# Substitutions in a minibinder against ribosome-binding factor A

The target is ribosome-binding factor A from Nitrospirota.

Target sequence: MQPFKRSTRVSDLIRQEVSEAILYKLKDPRLGFITVTEVDMPDDLKLARVYISVLDRETKDVTLEILNKASSFIRKEIGRHLKLRTVPKIEFFNDNAIDYGMKMDALIDNVTERHNE

Starting binder sequence: SIEEIEKLLKKIKKIYEDFLKEAPAQKEKYVELNGEDSKKEILEKYIKHKKELEDIIKKLEEALKILQ

Modelled complex:
């Protein structure tokens, strides 16, 4: 019926607002480059599962710890802009795509090198 | 499966493109918080990560050609 589901439109807004909050409002010098890759929300819109990827892979765990400790602050910041009756709780997760790609890259190298010998 | 590899490639390319798009603003923040000398450090990390992602993307694309 409608061109977009409400949860999809809200998820896109959350992704944009969380990205800006991380970039402009978090002042922790341990944070490097972070990109928000996906926001997954159930239909009741009470929780936003925010997936992130970090430029420096070695900082993945400390970055998630910082972001999840700041989740209430980030929730407040995005709530000021979203004009939603219920602002979702925020949980941060690592997006495994690059990690999985790195594992596959190593496997492909081993097979390709042995095949070419 | 081939479909899973294509989905992974598209996602990695998107992440890489987002890092490129966001790099000017994120570099500016990093320098503001860590000082001017941090420009070199973050540039070196960015170049290293970019190369790693480009290598992964190239090898995944080659694997897709072999599988098809």
């Amino acid at each position: 019926m409608q061109p977009f589901k409400r949860s999809t439109r809200v998820s896109d807004l959350i992704r944009q607002e969380v990205s800006e909050a991380i970039l402009y409002k978090l002042k922790d010098p341990r944070l490097g480059f972070i990109t928000v890759t996906e926001v997954d929300m159930p239909d009741d819109l009470k929780l936003a599962r925010v997936y992130i990827s970090v430029l420096d892979r070695e900082t993945k765990d400390v970055t998630l710890e910082i972001l999840n400790k700041a989740s209430s602050f980030i929730r407040k910041e995005i709530g000021r802009h979203l004009k939603l009756r219920t602002v979702p709780k925020i949980e941060f997760f690592n997006d495994n795509a690059i990690d999985y790609g790195m594992k596959m890259d190593a496997l492909i190298d081993n097979v390709t090198e042995r095949h070419n010998e | 499966s081939i479909e899973e590899i294509e989905k992974l490639l598209k996602k990695i390319k998107k992440i890489y493109e987002d890092f490129l798009k966001e790099a000017p603003a994120q570099k500016e923040k990093y320098v503001e918080l860590n000082g001017e000398d941090s420009k070199k450090e973050i540039l070196e990390k960015y170049i290293k990560h970019k190369k790693e992602l480009e290598d992964i993307i190239k090898k995944l694309e080659e694997a897709l050609k072999i599988l098809q």

All structures and outcomes here are computed predictions, not measurements, and real binding may differ.

## 1. Binder position 12

The variant has alanine in place of Ile12, a first-helix residue resting on target Ala97. The predicted binding call is a large loss, and the starting design remains the reference. Alanine makes no steady contact, and binder Leu8 also leaves Ala97, suggesting that a methyl group is too small here.

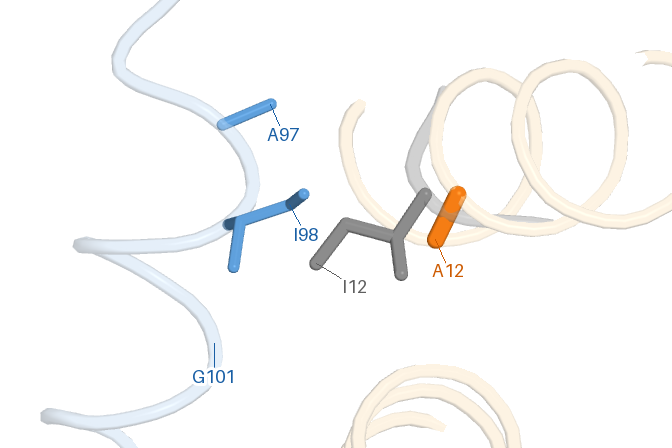
Alanine in place of Ile12 near target Ala97 and Ile98, with the old side chain gray, the new one orange and target residues blue. In every panel, a dashed line is a polar contact in that particular model; some don't hold up in repeat predictions, and the text doesn't count them.

## 2. Binder positions 8, 23 and 53

Phenylalanine replaces Leu8, lysine Ala23 and glutamate Leu53. The old residues respectively meet target Ala97 and Tyr100, graze Phe33, and contact Ile98. This variant is predicted to bind less avidly than the reference and is dropped. Phe8 meets target Ala97 and Leu107, Lys23 meets Phe33, and Glu53 meets Leu55. Charges against nonpolar surfaces may be costly, but no substitution is isolated.

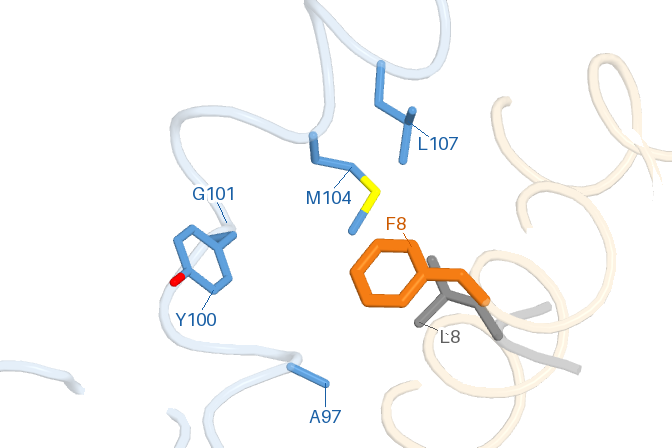
Phenylalanine in place of Leu8, with target Ala97, Tyr100 and Leu107.

## 3. Binder positions 22 and 49

Glutamine replaces Glu22, which hydrogen-bonds to target Thr35, and tyrosine replaces second-helix His49, which contacts target Leu55. The pair is judged inconsequential for predicted binding and is not kept. Both new residues touch target Phe33. Gln22 bonds to the target Ile34 backbone while binder Gln26 loses that bond, so the exchanges may cancel.

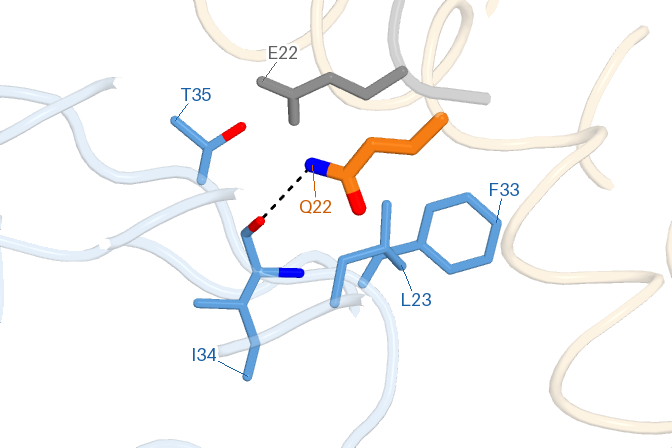
Glutamine in place of Glu22, with target Phe33, Ile34 and Thr35.

## 4. Binder position 12

The variant has valine in place of Ile12, which lies against target Ala97. The predicted call is a gain, making this the reference. Valine only grazes Ala97, and binder Ile5 loses target Met104, so the contacts do not explain the improvement. An intermediate size may suit this position.

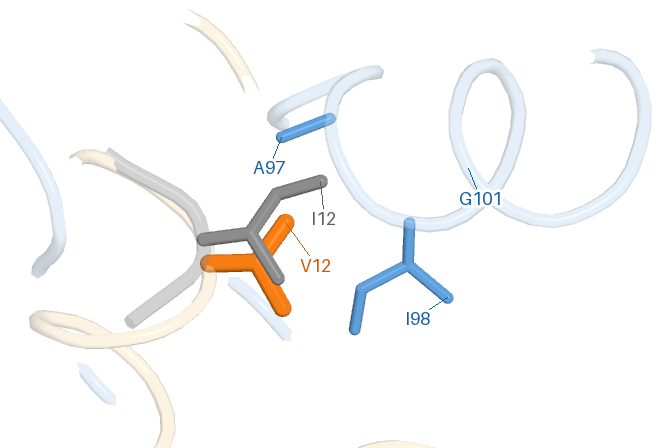
Valine in place of Ile12, with target Ala97, Ile98 and Gly101.

## 5. Binder positions 22, 38 and 59

Asparagine replaces Glu22, now only brushing target Ile34 and Thr35. In the second helix, alanine replaces Ser38, which has no steady contact, and arginine replaces Lys59, salt-bridged to target Asp105. The variant is expected to bind more avidly and becomes the reference. Asn22 meets target Leu23, Arg59 keeps the bridge, and Ala38 stays off the interface. Alanine may stabilize the helix, but credit cannot be divided.

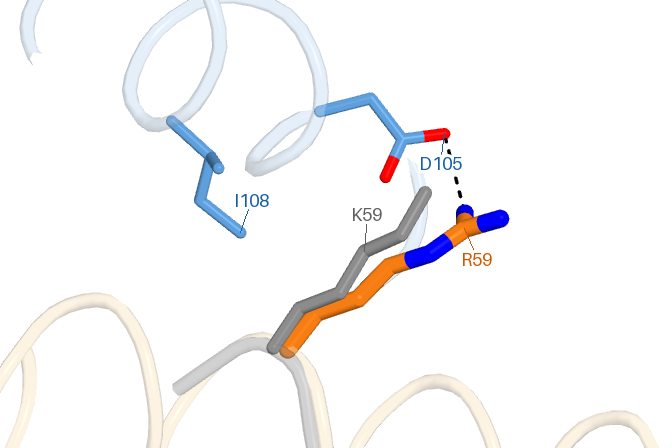
Arginine in place of Lys59, with target Asp105 and Ile108.

## 6. Binder position 26

The variant has tyrosine in place of first-helix Gln26, which touches target Leu23 and Phe33 and bonds to the Gly32 backbone. The prediction rates it beneficial, and it is carried forward. Tyrosine covers target Leu23, Gly32, Phe33 and Ile34 and bonds to the Ile34 backbone. It probably buries more nonpolar surface while still satisfying a backbone polar group.

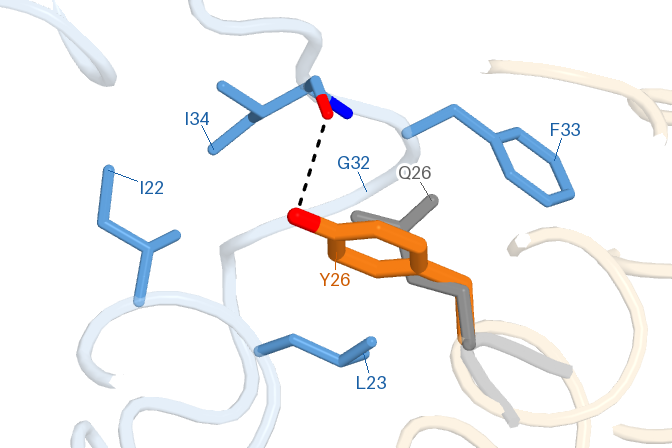
Tyrosine in place of Gln26, with target Leu23, Gly32, Phe33 and Ile34.

## 7. Binder positions 12 and 27

Isoleucine replaces Val12, now against target Ile98, and methionine replaces Lys27, which lies on target Phe33. The predicted call is a large loss, so neither is kept. Ile12 meets target Ala97 and Met104, Met27 has no steady contact, and binder Asp18 loses its hydrogen bond to target Thr35. Undoing the favorable valine substitution plausibly contributes.

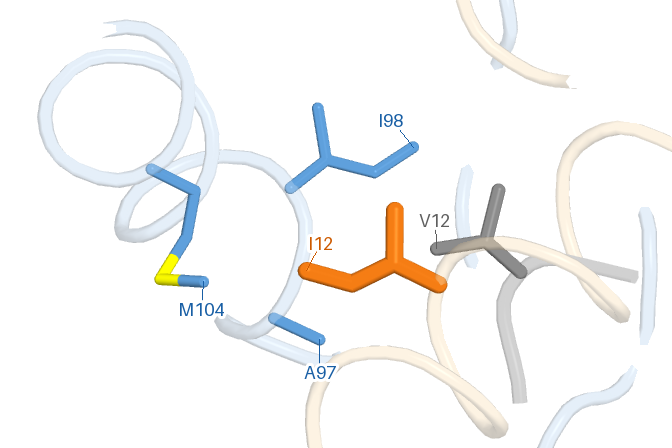
Isoleucine in place of Val12, with target Ala97, Ile98 and Met104.

## 8. Binder positions 8 and 19

In the first helix, phenylalanine replaces Leu8, which contacts target Ala97 and Tyr100, and glutamine replaces Phe19, which contacts target Phe33 and Leu55. The variant is predicted to bind far less avidly and is discarded. The binder shifts, with Phe8 moving to target Met104 and Leu107 and Gln19 to Thr35. Either added bulk or a lost aromatic anchor could be responsible.

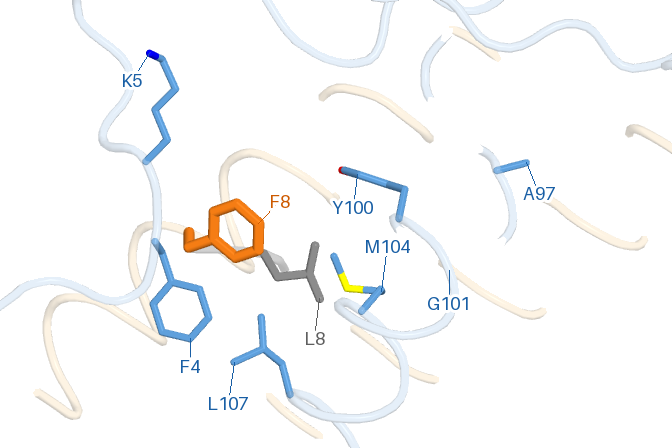
Phenylalanine in place of Leu8, with target Ala97, Tyr100, Met104 and Leu107.

## 9. Binder position 22

The variant has leucine in place of Asn22, which touches target Leu23. Its predicted effect is negligible, and the reference stands. Leucine only skims target Ser19, Leu23 and Ile34, probably burying too little surface to matter.

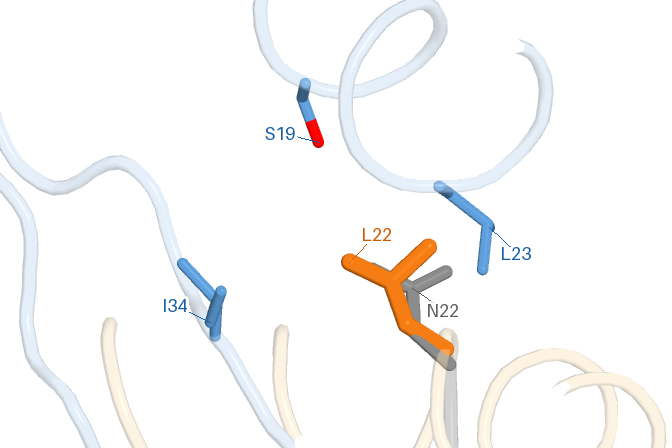
Leucine in place of Asn22, with target Ser19, Leu23 and Ile34.

## 10. Binder positions 27 and 56

Methionine replaces Lys27, on target Phe33, and leucine replaces second-helix Ile56, on target Gly101 and Met102. The predicted call is a gain, and both enter the reference. Met27 keeps Phe33, binder Ala23 joins it there, and Leu56 keeps only Gly101. Uncharged methionine may suit the ring, or leucine the helix. The result suggests that methionine alone does not account for variant 7.

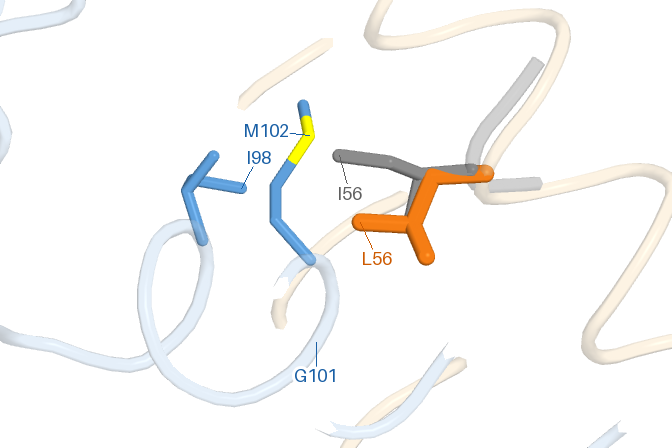
Leucine in place of Ile56, with target Gly101 and Met102.

## 11. Binder positions 4, 18 and 26

Glutamine replaces Glu4 and phenylalanine replaces Asp18, which hydrogen-bond to target Tyr100 and Thr35 respectively. Arginine replaces Tyr26, which spans target Leu23 and Gly32 to Ile34. The variant is expected to bind much less avidly and is dropped. Gln4 loses contact, Phe18 touches Thr35 without bonding, and Arg26 trades Ile34 for backbone bonds to target Ile22 and Gly32. Binder Lys29 also loses its bonds to the target backbone, so disrupted polar pairing may contribute.

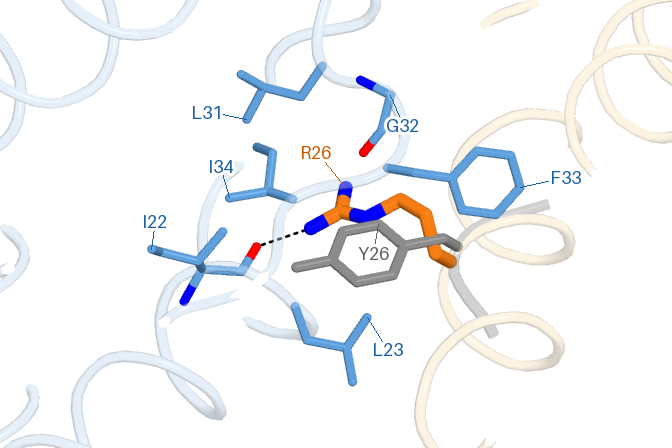
Arginine in place of Tyr26, with target Ile22, Leu23, Gly32, Phe33 and Ile34.

## 12. Binder position 46

The variant has glycine in place of second-helix Tyr46, which rests on target Phe33. The prediction rates it strongly detrimental, and tyrosine stays. Glycine merely grazes target Leu55. Removing the ring probably uncovers Phe33, and glycine may also loosen the helix.

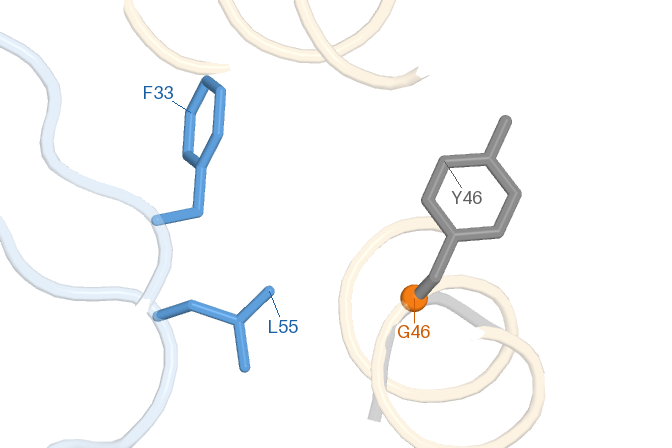
Glycine in place of Tyr46, with target Phe33 and Leu55.

## 13. Binder position 25

The variant has methionine in place of first-helix Ala25, which touches target Leu23. The predicted call is essentially no change, so alanine stays. Methionine additionally reaches target Tyr24, a contact perhaps too exposed to help.

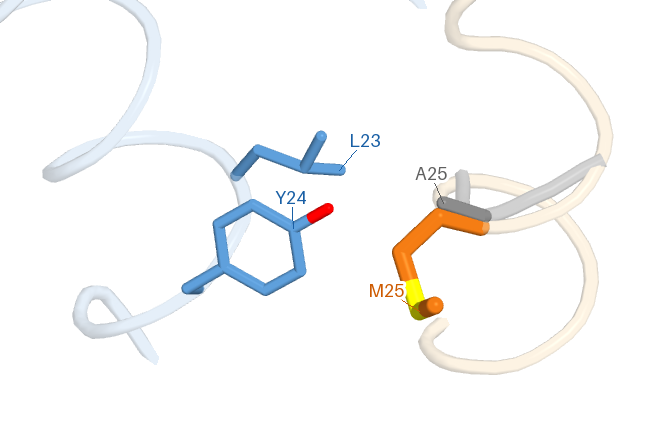
Methionine in place of Ala25, with target Leu23 and Tyr24.

## 14. Binder positions 49 and 67

Glutamate replaces His49, which contacts target Phe33, Leu55 and Asp56, and tyrosine replaces Leu67, which has no steady contact. The variant is predicted to bind much as the reference does and is not kept. Glu49 retains Leu55 but sits near like-charged Asp56, while Tyr67 reaches target Val111. The new packing may offset the repulsion.

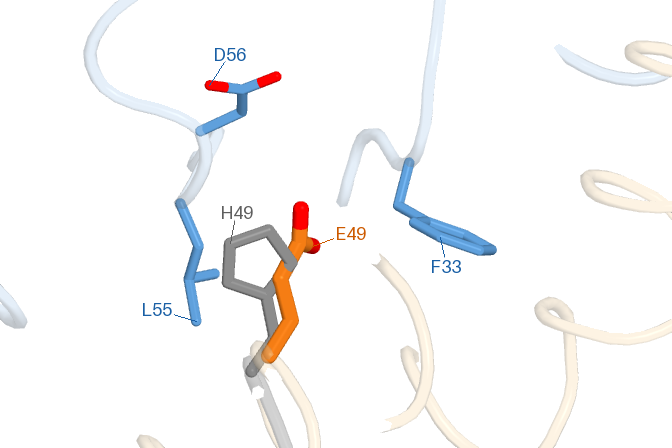
Glutamate in place of His49, with target Phe33, Leu55 and Asp56.

## 15. Binder positions 4, 23 and 46

Serine replaces both Glu4, bonded to target Tyr100, and Ala23, on target Phe33. Histidine replaces Tyr46, also on Phe33. The set is judged inconsequential for predicted binding, leaving the reference unchanged. Ser4 loses contact, while Ser23 and His46 keep Phe33. The Tyr100 bond seems dispensable, and a smaller ring appears adequate at position 46.

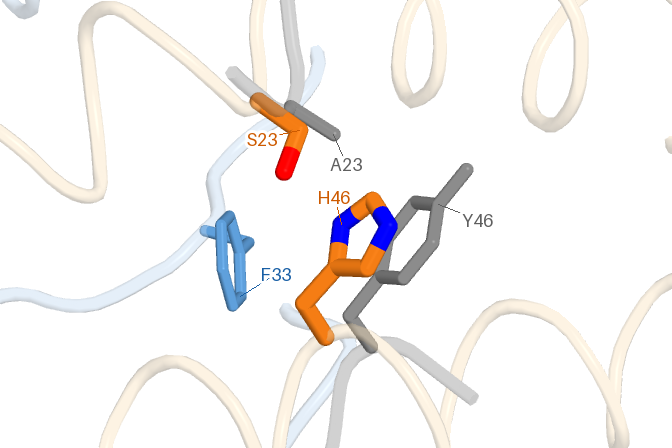
Serine in place of Ala23 and histidine in place of Tyr46, with target Phe33.

## 16. Binder positions 22 and 49

Tryptophan replaces Asn22, on target Leu23, and isoleucine replaces His49, on target Phe33, Leu55 and Asp56. The predicted call is a loss, and both are dropped. Each keeps its predecessor's partners, but binder Asp18, Leu33 and Leu53 lose interactions. The new shapes may disturb packing elsewhere, though neither substitution is isolated.

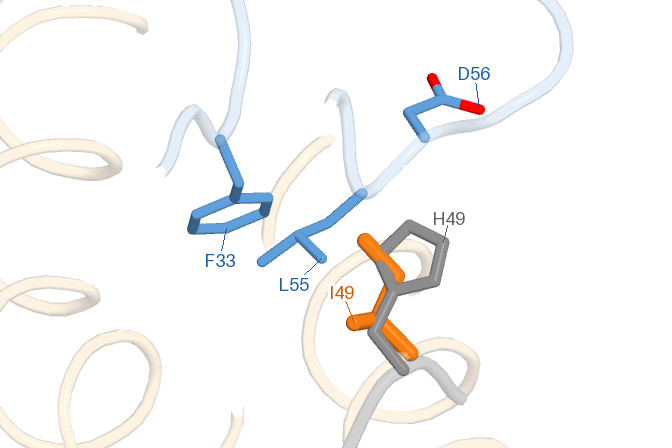
Isoleucine in place of His49, with target Phe33, Leu55 and Asp56.

## 17. Binder positions 8, 15 and 26

Tyrosine replaces Leu8, on target Ala97 and Tyr100, and lysine replaces Ile15, on target Thr37 and Ile98. Phenylalanine replaces Tyr26, bonded to the target Ile34 backbone. The variant is expected to bind far less avidly and is discarded. Tyr8 leaves Ala97, Lys15 turns toward target Ser53 and Leu55, and Phe26, lacking a hydroxyl, loses Ile34 and Leu23. Any of these lost contacts could matter.

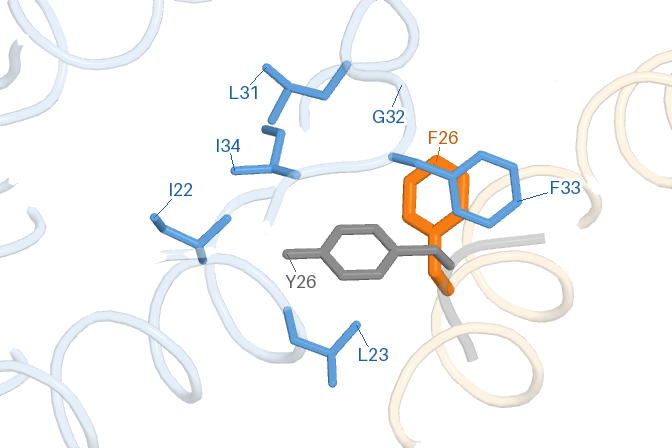
Phenylalanine in place of Tyr26, with target Leu23, Gly32, Phe33 and Ile34.

## 18. Binder positions 11, 18 and 45

Glutamate replaces both Lys11, salt-bridged to target Glu38 and Asp95, and Asp18, bonded to target Thr35. Leucine replaces Lys45, salt-bridged to target Asp56. The predicted effect is negligible, and the reference stands. The bridges and the bond disappear, although Glu18 still touches Thr35. These polar pairs may gain little over interactions with water.

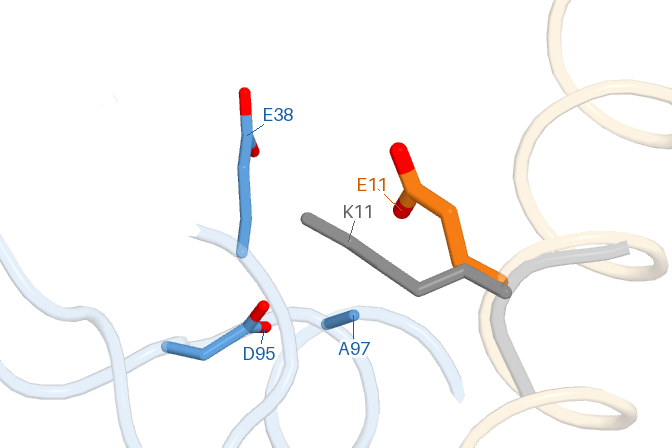
Glutamate in place of Lys11, with target Glu38, Asp95 and Ala97.

## The final design and what the predictions favor

Variant 10 is the best overall, with a confidently modelled interface and predicted binding far better than the start. It carries Val12, Asn22, Tyr26, Met27, Ala38, Leu56 and Arg59.

Final binder sequence: SIEEIEKLLKKVKKIYEDFLKNAPAYMEKYVELNGEDAKKEILEKYIKHKKELEDLIKRLEEALKILQ

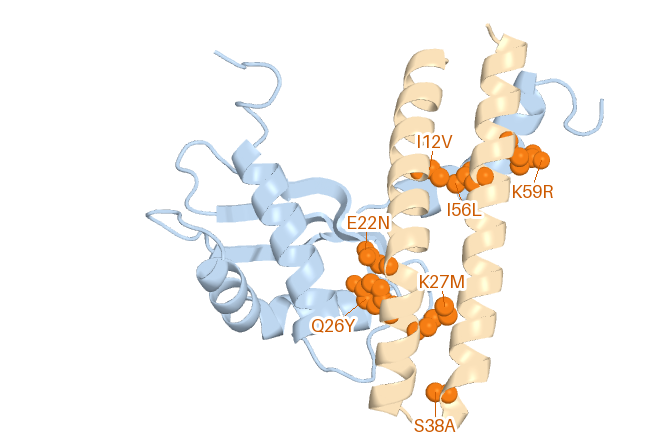
The whole final complex, with the target pale blue, the binder pale orange and side chains differing from the start as orange spheres.

The predictions favor covering two largely nonpolar target patches. Around target Leu23, Phe33 and Leu55, they favor binder tyrosine at 26, combining packing with a backbone hydrogen bond, and a ring at 46. Phenylalanine at 19 and methionine at 27 accompany these, on less direct evidence. Around target Ala97, Ile98 and Gly101, they favor moderate aliphatic side chains: valine at binder position 12, with leucine at 8 and 56 and isoleucine at 15 supported only by combined variants.

Binder Arg59 complements target Asp105 and Asp109, whereas the salt bridges from binder positions 11 and 45 appear expendable, and extra bulk at 22 or 25 brings no predicted gain. The clearest things to avoid are alanine at 12 and glycine at 46. Aromatics at 8, glutamine at 19, lysine at 15 and replacements of Tyr26 are also suspect, although each appears only alongside other substitutions.